# Reshaping a minibinder for centrosomal protein of 97 kDa

The target is centrosomal protein of 97 kDa from winged insects (Pterygota), possibly a single domain of it: MAEEEAIGSIDLSSKGLKKLDKAVGDQNHATVLILDDNELQRLDNVGTYLGLQKISAVRNQLIRMYGVSKLQNLTSLNLAHNNLVGIEGLKELVNLRWLCLSGNNVKAIDHLNTNINLEHLDLSENNIGCISDLSHLQNLKELLLHGNRISSLQFCQKYLPMSLESLSLADNRIADLNEVSHVSHLPVLREFTIAGNPCVAAATAVATHPHTPGHGFDYRPFVINWCMNLRVLDGYIVDAKER

The starting design is a 94-residue minibinder: KEPFKLLEKLQRGNILVFIKEQDDNYFIFVYHQAKSSLPVAAFLYKKGEPIPPDSEEEVEKELRENPDLSEEEIKEIVELFREALKVLEKIKKQ

The site is made of target loops. Hydrophobic Ile63 and Val85 lie between an asparagine-rich patch (Asn82, Asn83, Asn104, Asn105) and a polar, charged one (Gln41, Arg42, Asp44, Arg64).

The starting binder lays its fourth strand along this surface, with backbone hydrogen bonds from Val40 to target Arg64 and from Leu44 to target Gln41. Binder Phe4, Phe29 and Pro39 cover target Val85. Binder Lys1 and Gln22 meet the asparagines, and binder Glu62 pairs with the arginines.

All structures and binding changes here are computed predictions, unconfirmed by measurement. Each candidate carries substitutions in the best binder so far, called the parent.

## 1. Phe29Leu, Leu38Glu, Ala42Glu

With Phe29Leu, Leu38Glu and Ala42Glu, predicted binding comes out far weaker than for the parent. In the parent, Phe29 rests on target Val85, Leu38 skims the target loop from Val85 to Glu88, and Ala42 sits against target Ile63 and Arg64. The candidate cannot be placed reliably, so its contacts are unknown. Bringing carboxylates near hydrophobic surface may be costly.

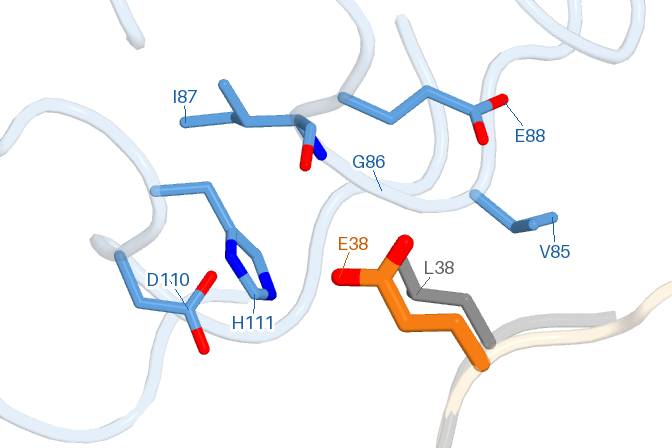
Leu38Glu, overlaid on the parent's pose, with the old side chain gray, the new one orange and target residues, including Val85, Glu88 and His111, blue. In every panel, a dashed line is a polar contact in that particular model; the description keeps to bonds found in a majority of the models.

## 2. Ser37Glu, Phe43Gln

Of the parent and the Ser37Glu, Phe43Gln candidate, the better predicted binder is the candidate. Binder loop position 37 has no lasting target contact in either. On the fourth strand, Phe43 grazes target Ile63, whereas Gln43 grazes target Gln41 too. Binder Ala42 slips off target Arg64. An amide may suit this polar edge, but such faint contacts do not explain the gain. Both substitutions are carried forward.

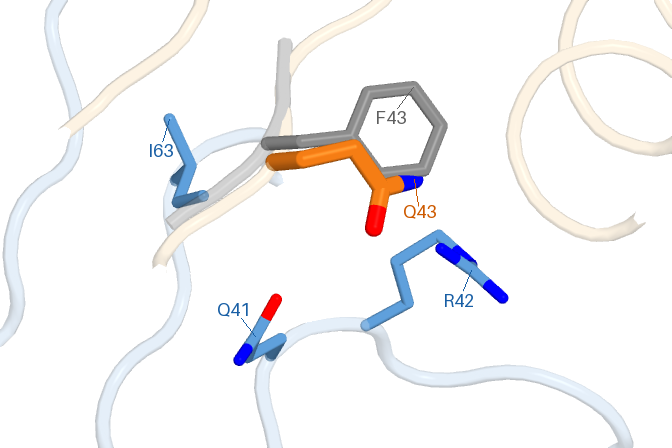
Phe43Gln beside target Gln41, Arg42 and Ile63.

## 3. Lys1Ile, Phe29Trp

Introducing Lys1Ile and Phe29Trp produces far looser modelled binding than the parent's. At the binder's N-terminus, Lys1 hydrogen-bonds to the backbone of target Asn82 and lies against target Asn104 and Asn105. Isoleucine, with no side-chain donor, holds none of these. On the third strand, Trp29 keeps target Val85 but loses target Ile63, and binder Gln22 loses its bond to target Asn105. Either substitution could be responsible.

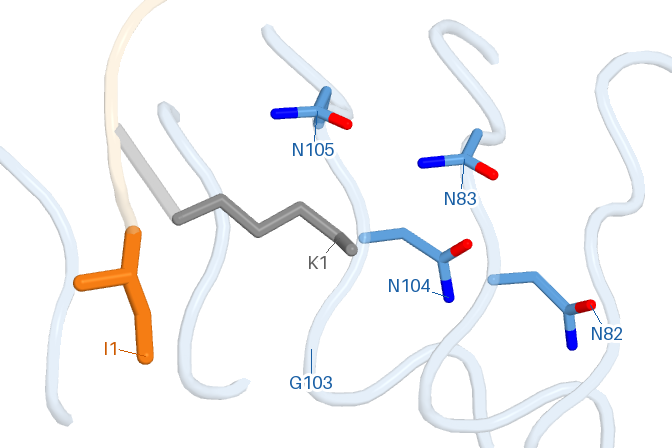
Lys1Ile near target Asn82, Asn104 and Asn105.

## 4. Ala42Met, Gln43Glu, Leu44Lys

With Ala42Met, Gln43Glu and Leu44Lys, binding is predicted to be much weaker than the parent's. Met42 reaches target Val85 as well as Ile63, while Glu43 only brushes target Gln41. Lys44 bonds to target Asn83, giving up leucine's packing on target Gln41 and Ile63. The backbone bonds from binder positions 40 and 44 both disappear, suggesting that the fourth strand no longer seats properly.

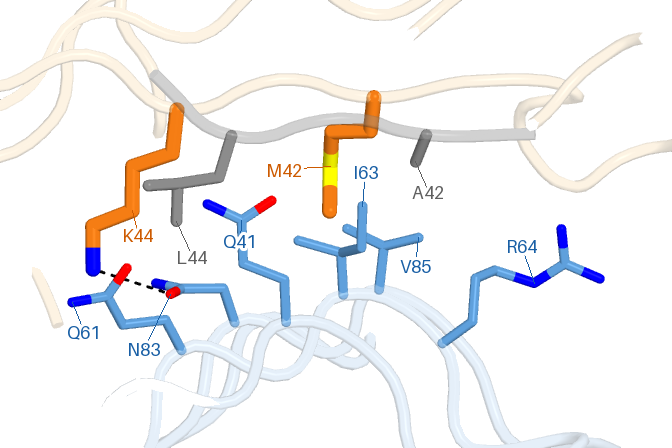
Leu44Lys and Ala42Met among target Gln41, Ile63, Asn83 and Val85.

## 5. Lys1Asn, Phe29Trp, Glu62Asp

Between the parent and the Lys1Asn, Phe29Trp, Glu62Asp candidate, predictions favor the parent by far. Asn1 trades lysine's contacts for bonds to the backbone of target Asn104 and Glu125. On the first helix, Asp62 keeps the salt bridge to target Arg64 and replaces packing on target Arg42 with another. Trp29 again loses target Ile63, so its bulky ring may fit poorly, although it is not tested alone.

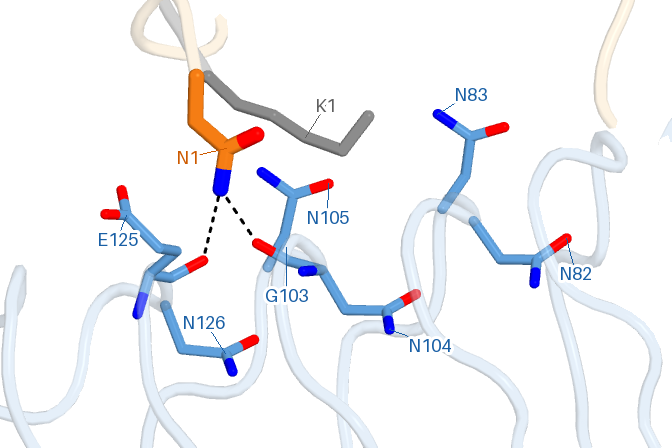
Lys1Asn with target Asn82, Asn104 and Glu125.

## 6. Lys1Met, Ala42Met, Leu44Lys

Compared with the parent, Lys1Met, Ala42Met and Leu44Lys produce far looser predicted binding. No trustworthy arrangement of the complex emerges. Methionine cannot reproduce lysine's side-chain bond to target Asn82, and the other substitutions, both at positions facing target Ile63, may disturb the strand as in candidate 4.

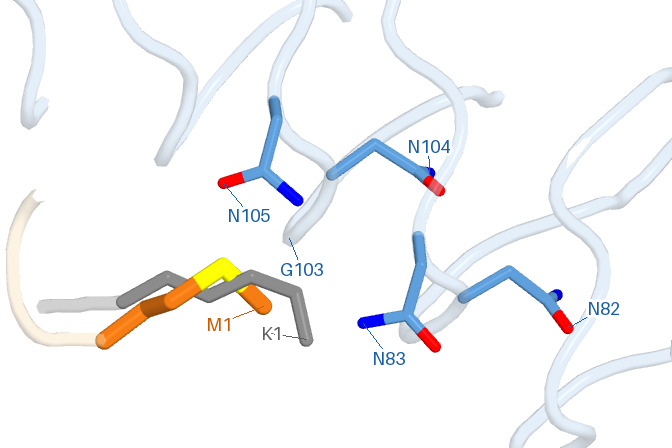
Lys1Met and the target's Asn82, Asn104 and Asn105.

## 7. Phe4Met, Lys20Glu, Ala42Gly

With Phe4Met, Lys20Glu and Ala42Gly, computed binding comes out about equal to the parent's. In the N-terminal loop, Met4 covers target Val85 and Asn105 as phenylalanine does, suggesting that the ring is dispensable. Binder position 20, on the second strand, has no persistent contact either way, and Gly42 retains only a light touch on target Ile63. The parent stays.

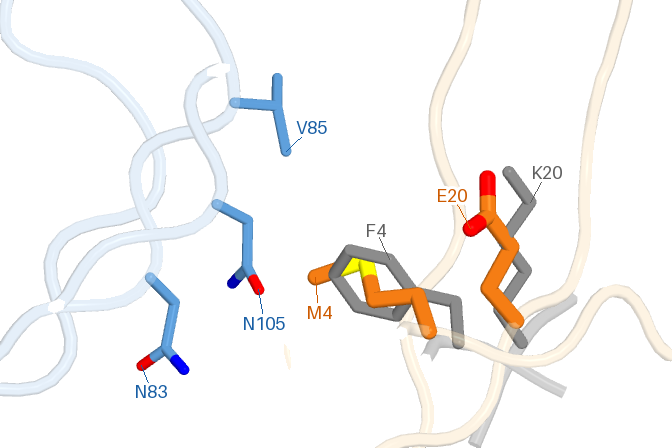
Phe4Met and Lys20Glu, shown with target Asn83, Val85 and Asn105.

## 8. Gln22Lys, Leu44Tyr, Glu58Asp

Of the parent and the Gln22Lys, Leu44Tyr, Glu58Asp candidate, the parent is expected to bind much better. Lys22 adds a hydrogen bond to target Asn83 and Tyr44 adds packing on target Gln61, each keeping the earlier contacts. On the first helix, however, the shorter Asp58 loses glutamate's salt bridge to target Lys19. That may matter, but with contacts gained elsewhere too, the size of the drop is unexplained.

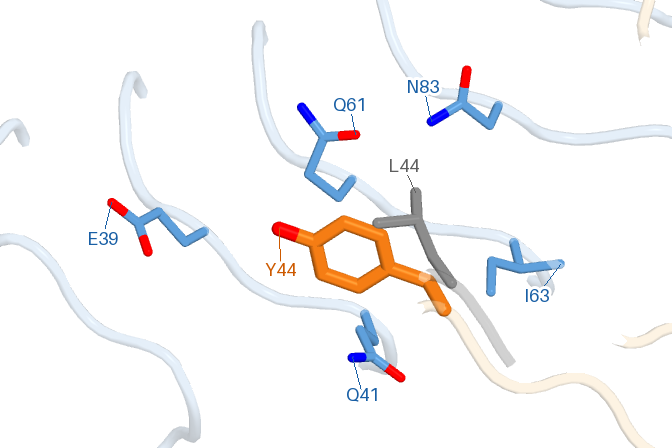
Leu44Tyr beside target Gln41, Gln61 and Ile63.

## 9. Phe4Met, Phe29Leu, Tyr45Phe

Together, Phe4Met, Phe29Leu and Tyr45Phe produce tighter predicted binding than the parent's. Met4 keeps target Asn105 but leaves target Val85. Leu29 only grazes target Ile63, where phenylalanine covers both Ile63 and Val85, and binder position 45 stays out of contact. Binder Ala42 regains target Arg64, so smaller side chains may let the strand settle, though the contacts offer no clear explanation. This candidate becomes the parent.

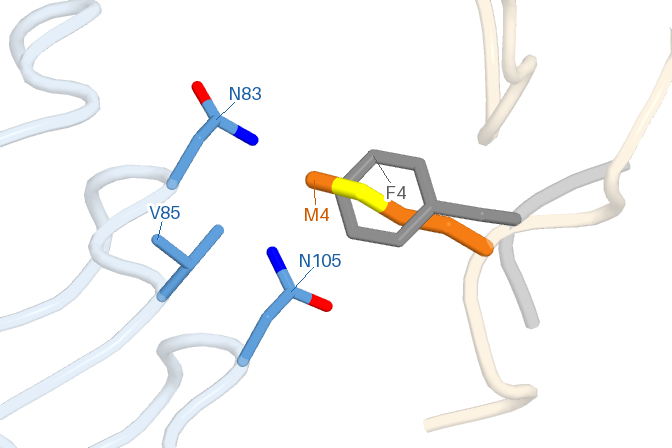
Phe4Met near target Asn83, Val85 and Asn105.

## 10. Ser55Ala, Lys61Glu

With Ser55Ala and Lys61Glu, modelled binding is about level with the parent's. Both lie on the first helix, where position 55 has no stable target contact. Binder Lys61 skims target Asp44, while Glu61 skims target Arg42 instead. Either charge thus has an opposite nearby, probably too loosely engaged to matter. Neither substitution is kept.

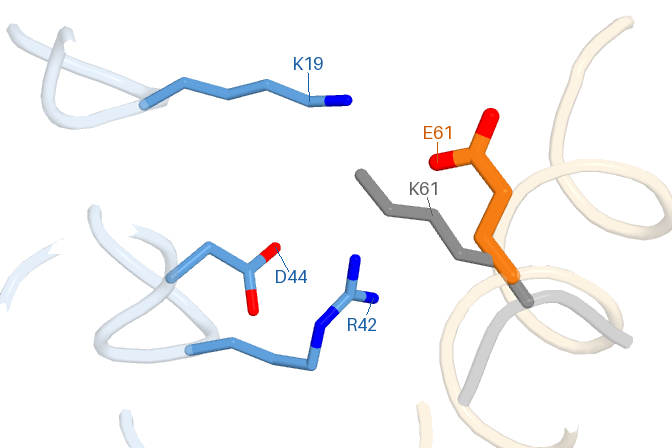
Lys61Glu with target Lys19, Arg42 and Asp44.

## 11. Lys20Ile, Leu38Met, Ala42Pro

Between the parent and the Lys20Ile, Leu38Met, Ala42Pro candidate, the far better predicted binder is the parent. Ile20 removes a positive charge near target Lys107, and Met38 settles onto target Gly86 and Glu88. Pro42, however, loses target Ile63, and binder Pro39 and Val40 lose their backbone bonds to target Arg64. Proline restricts the backbone and lacks an amide hydrogen, so it plausibly distorts the strand.

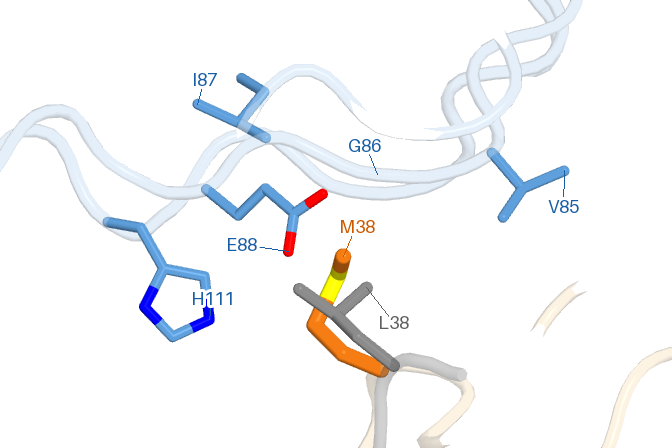
Leu38Met beside target Gly86, Glu88 and His111.

## 12. Lys20Leu, Asn25Glu, Leu38Met

Relative to the parent, Lys20Leu, Asn25Glu and Leu38Met produce much looser computed binding. Leu20 removes the charge near target Lys107, Glu25 brushes target Asn83 as asparagine does, and Met38 again lies on target Gly86 and Glu88. These contacts do not account for the loss. Candidate 11 also has Met38 and a hydrophobic residue 20, so proline may not be its only problem.

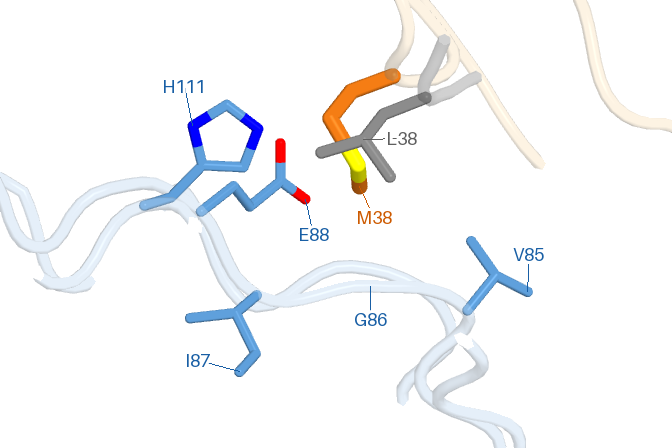
Leu38Met along the target loop from Val85 to Glu88.

## 13. Leu6Ala, Lys61Glu, Val87Glu

With Leu6Ala, Lys61Glu and Val87Glu, predicted binding roughly matches the parent's. Binder positions 6, on the first strand, and 87, on the second helix, make no sustained target contact before or after. Glu61 repeats its faint exchange of target Asp44 for Arg42, supporting the idea that this position accepts either charge. The parent is retained.

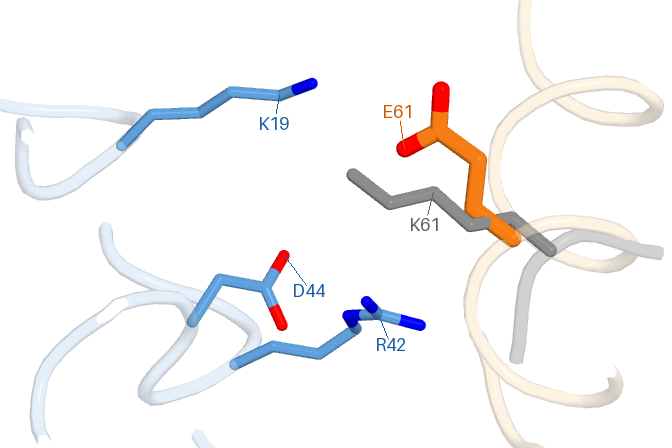
Lys61Glu near target Lys19, Arg42 and Asp44.

## 14. Lys1Arg, Leu29Ile, Glu62Met

Of the parent and the Lys1Arg, Leu29Ile, Glu62Met candidate, the better modelled binder is the parent. Arg1 keeps the backbone bond to target Asn127 and adds bonds to target Asn82, Gly103, Asn126 and Gly147. Ile29 grazes target Val85 instead of Ile63. Met62 leans on target Arg42 but cannot form glutamate's salt bridge with target Arg64, a loss that may outweigh the new hydrogen bonds.

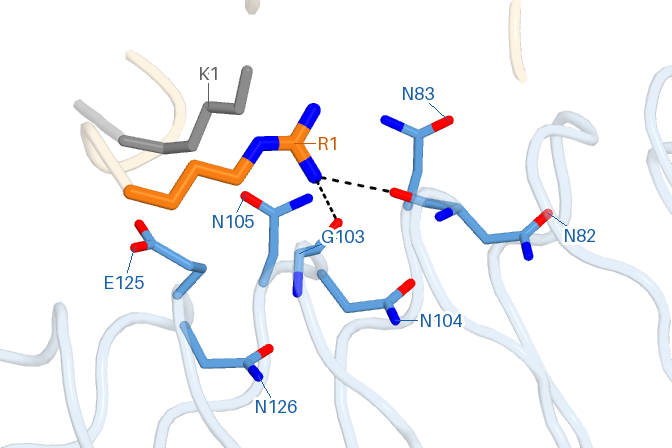
Lys1Arg among target Asn82, Gly103 and Asn126.

## 15. Ala42Glu, Lys61Arg

Ala42Glu and Lys61Arg produce far looser predicted binding than the parent's. Arg61 loses lysine's slight touch on target Asp44. Glu42 keeps alanine's packing and gains a salt bridge to target Arg64, yet binder Val40 loses its backbone bond to that arginine and binder Leu44 leaves target Ile63. A long side chain at position 42 probably displaces the strand, even when its charge is complementary.

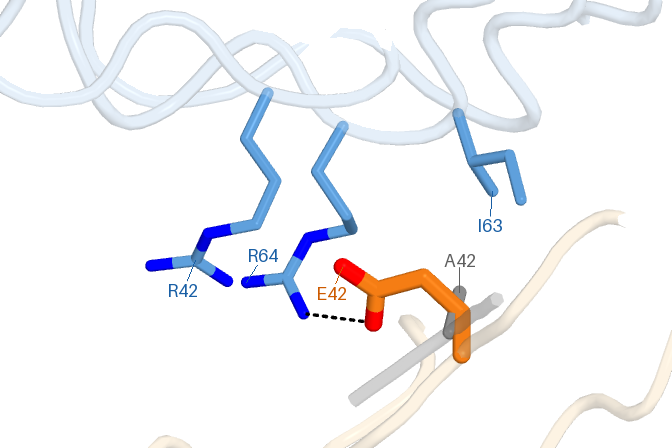
Ala42Glu with target Arg42, Ile63 and Arg64.

## 16. Ala42Gly, Val78Met, Lys92Met

With Ala42Gly, Val78Met and Lys92Met, predicted binding comes out stronger than for the parent. Gly42 exchanges alanine's packing on target Ile63 and Arg64 for a backbone hydrogen bond to target Arg42. Binder Leu29 takes over from Leu44 on target Ile63, and binder Leu38 closes onto target Gly86 and Glu88.

Removing the methyl group may let the strand approach more closely. Still, glycine accompanies no gain in candidate 7, and the methionines, out of contact on the second helix, could act indirectly. All three substitutions are carried forward.

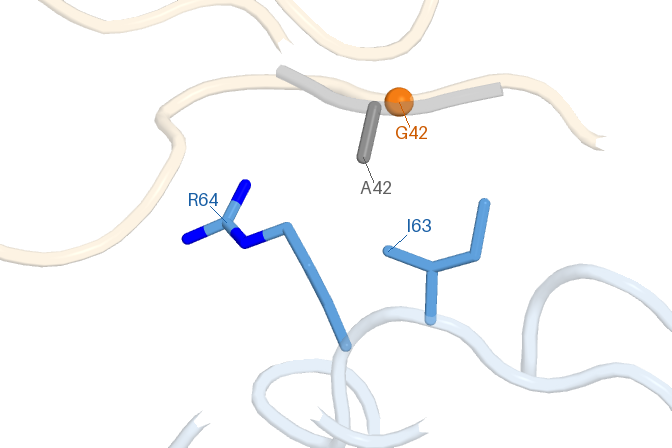
Ala42Gly beside target Ile63 and Arg64.

## 17. Lys46Phe, Glu58Trp, Glu62Asp

Between the parent and the Lys46Phe, Glu58Trp, Glu62Asp candidate, the parent is expected to bind better. Phe46 firms up a marginal fourth-strand contact with target Gln61. Trp58 lies on target Arg42 but forfeits the salt bridge to target Lys19. Asp62 keeps target Arg42, loses target Arg64 and sits near the like charge of target Asp44. The added aromatic packing seems a poor trade for these charge pairs.

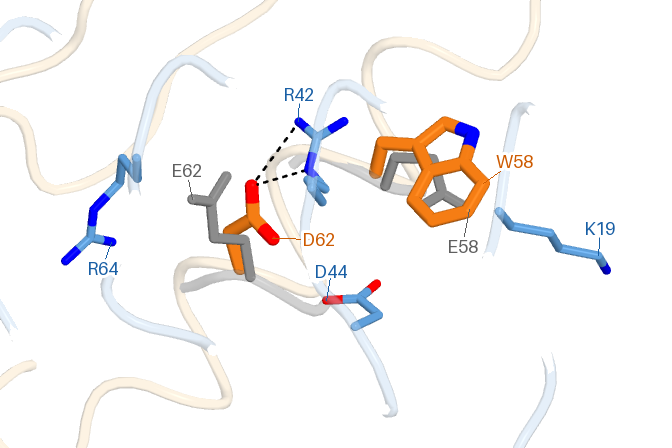
Glu58Trp and Glu62Asp with target Lys19, Arg42, Asp44 and Arg64.

## 18. Lys1Thr, Leu44Arg, Glu58Arg

Compared with the parent, Lys1Thr, Leu44Arg and Glu58Arg produce much looser modelled binding. Thr1 bonds to target Asn126, Asn127 and Arg149 but releases target Asn82 and Gly103 through Asn105. Arg44 adds a bond to target Gln61 and keeps the backbone bond to target Gln41, though not the packing there. Arg58 swaps attraction to target Lys19 for likely repulsion from target Arg42. Binder Gln43 also loses its hydrogen bonds, so the cause is probably shared.

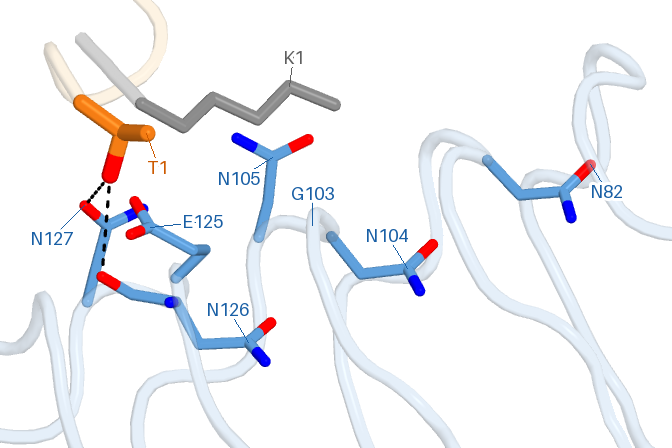
Lys1Thr near target Asn82, Gly103, Asn126 and Asn127.

## The resulting design and what the target wants

The best design overall is candidate 16, predicted to bind far better than the start: KEPMKLLEKLQRGNILVFIKEQDDNYFILVYHQAKSELPVAGQLFKKGEPIPPDSEEEVEKELRENPDLSEEEIKEIMELFREALKVLEKIMKQ

It carries Phe4Met, Phe29Leu, Ser37Glu, Ala42Gly, Phe43Gln, Tyr45Phe, Val78Met and Lys92Met.

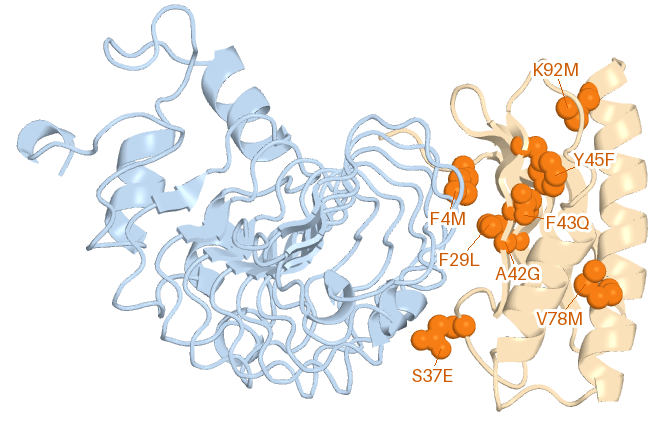
The final complex, with the target pale blue, the binder pale orange and side chains that differ from the start as orange spheres.

Because substitutions always come in groups, preferences at single positions are inferences. Above all, the predictions favor a closely seated fourth strand, with the backbone of binder Pro39, Val40, Gly42 and Leu44 bonding to target Arg64, Arg42 and Gln41. That goes with glycine or alanine at binder position 42, glutamine at 43 and leucine at 44. Every candidate with glutamate, methionine or proline at 42, or lysine, arginine or tyrosine at 44, has far weaker predicted binding.

Around target Ile63, Val85 and Gly86, the predictions favor hydrophobic cover from binder Met4, Phe27, Leu29 and Leu38, while disfavoring candidates with Trp29, Met38 or Glu38. At the asparagine patch they favor the hydrogen bonding of binder Lys1 and Gln22. On the first helix they favor Glu58 and Glu62, long and negative enough to pair with target Lys19, Arg42 and Arg64, whereas binder position 61 tolerates either charge. The main trade to avoid, by these predictions, is gaining side-chain contacts at the expense of those salt bridges or the strand's backbone bonds.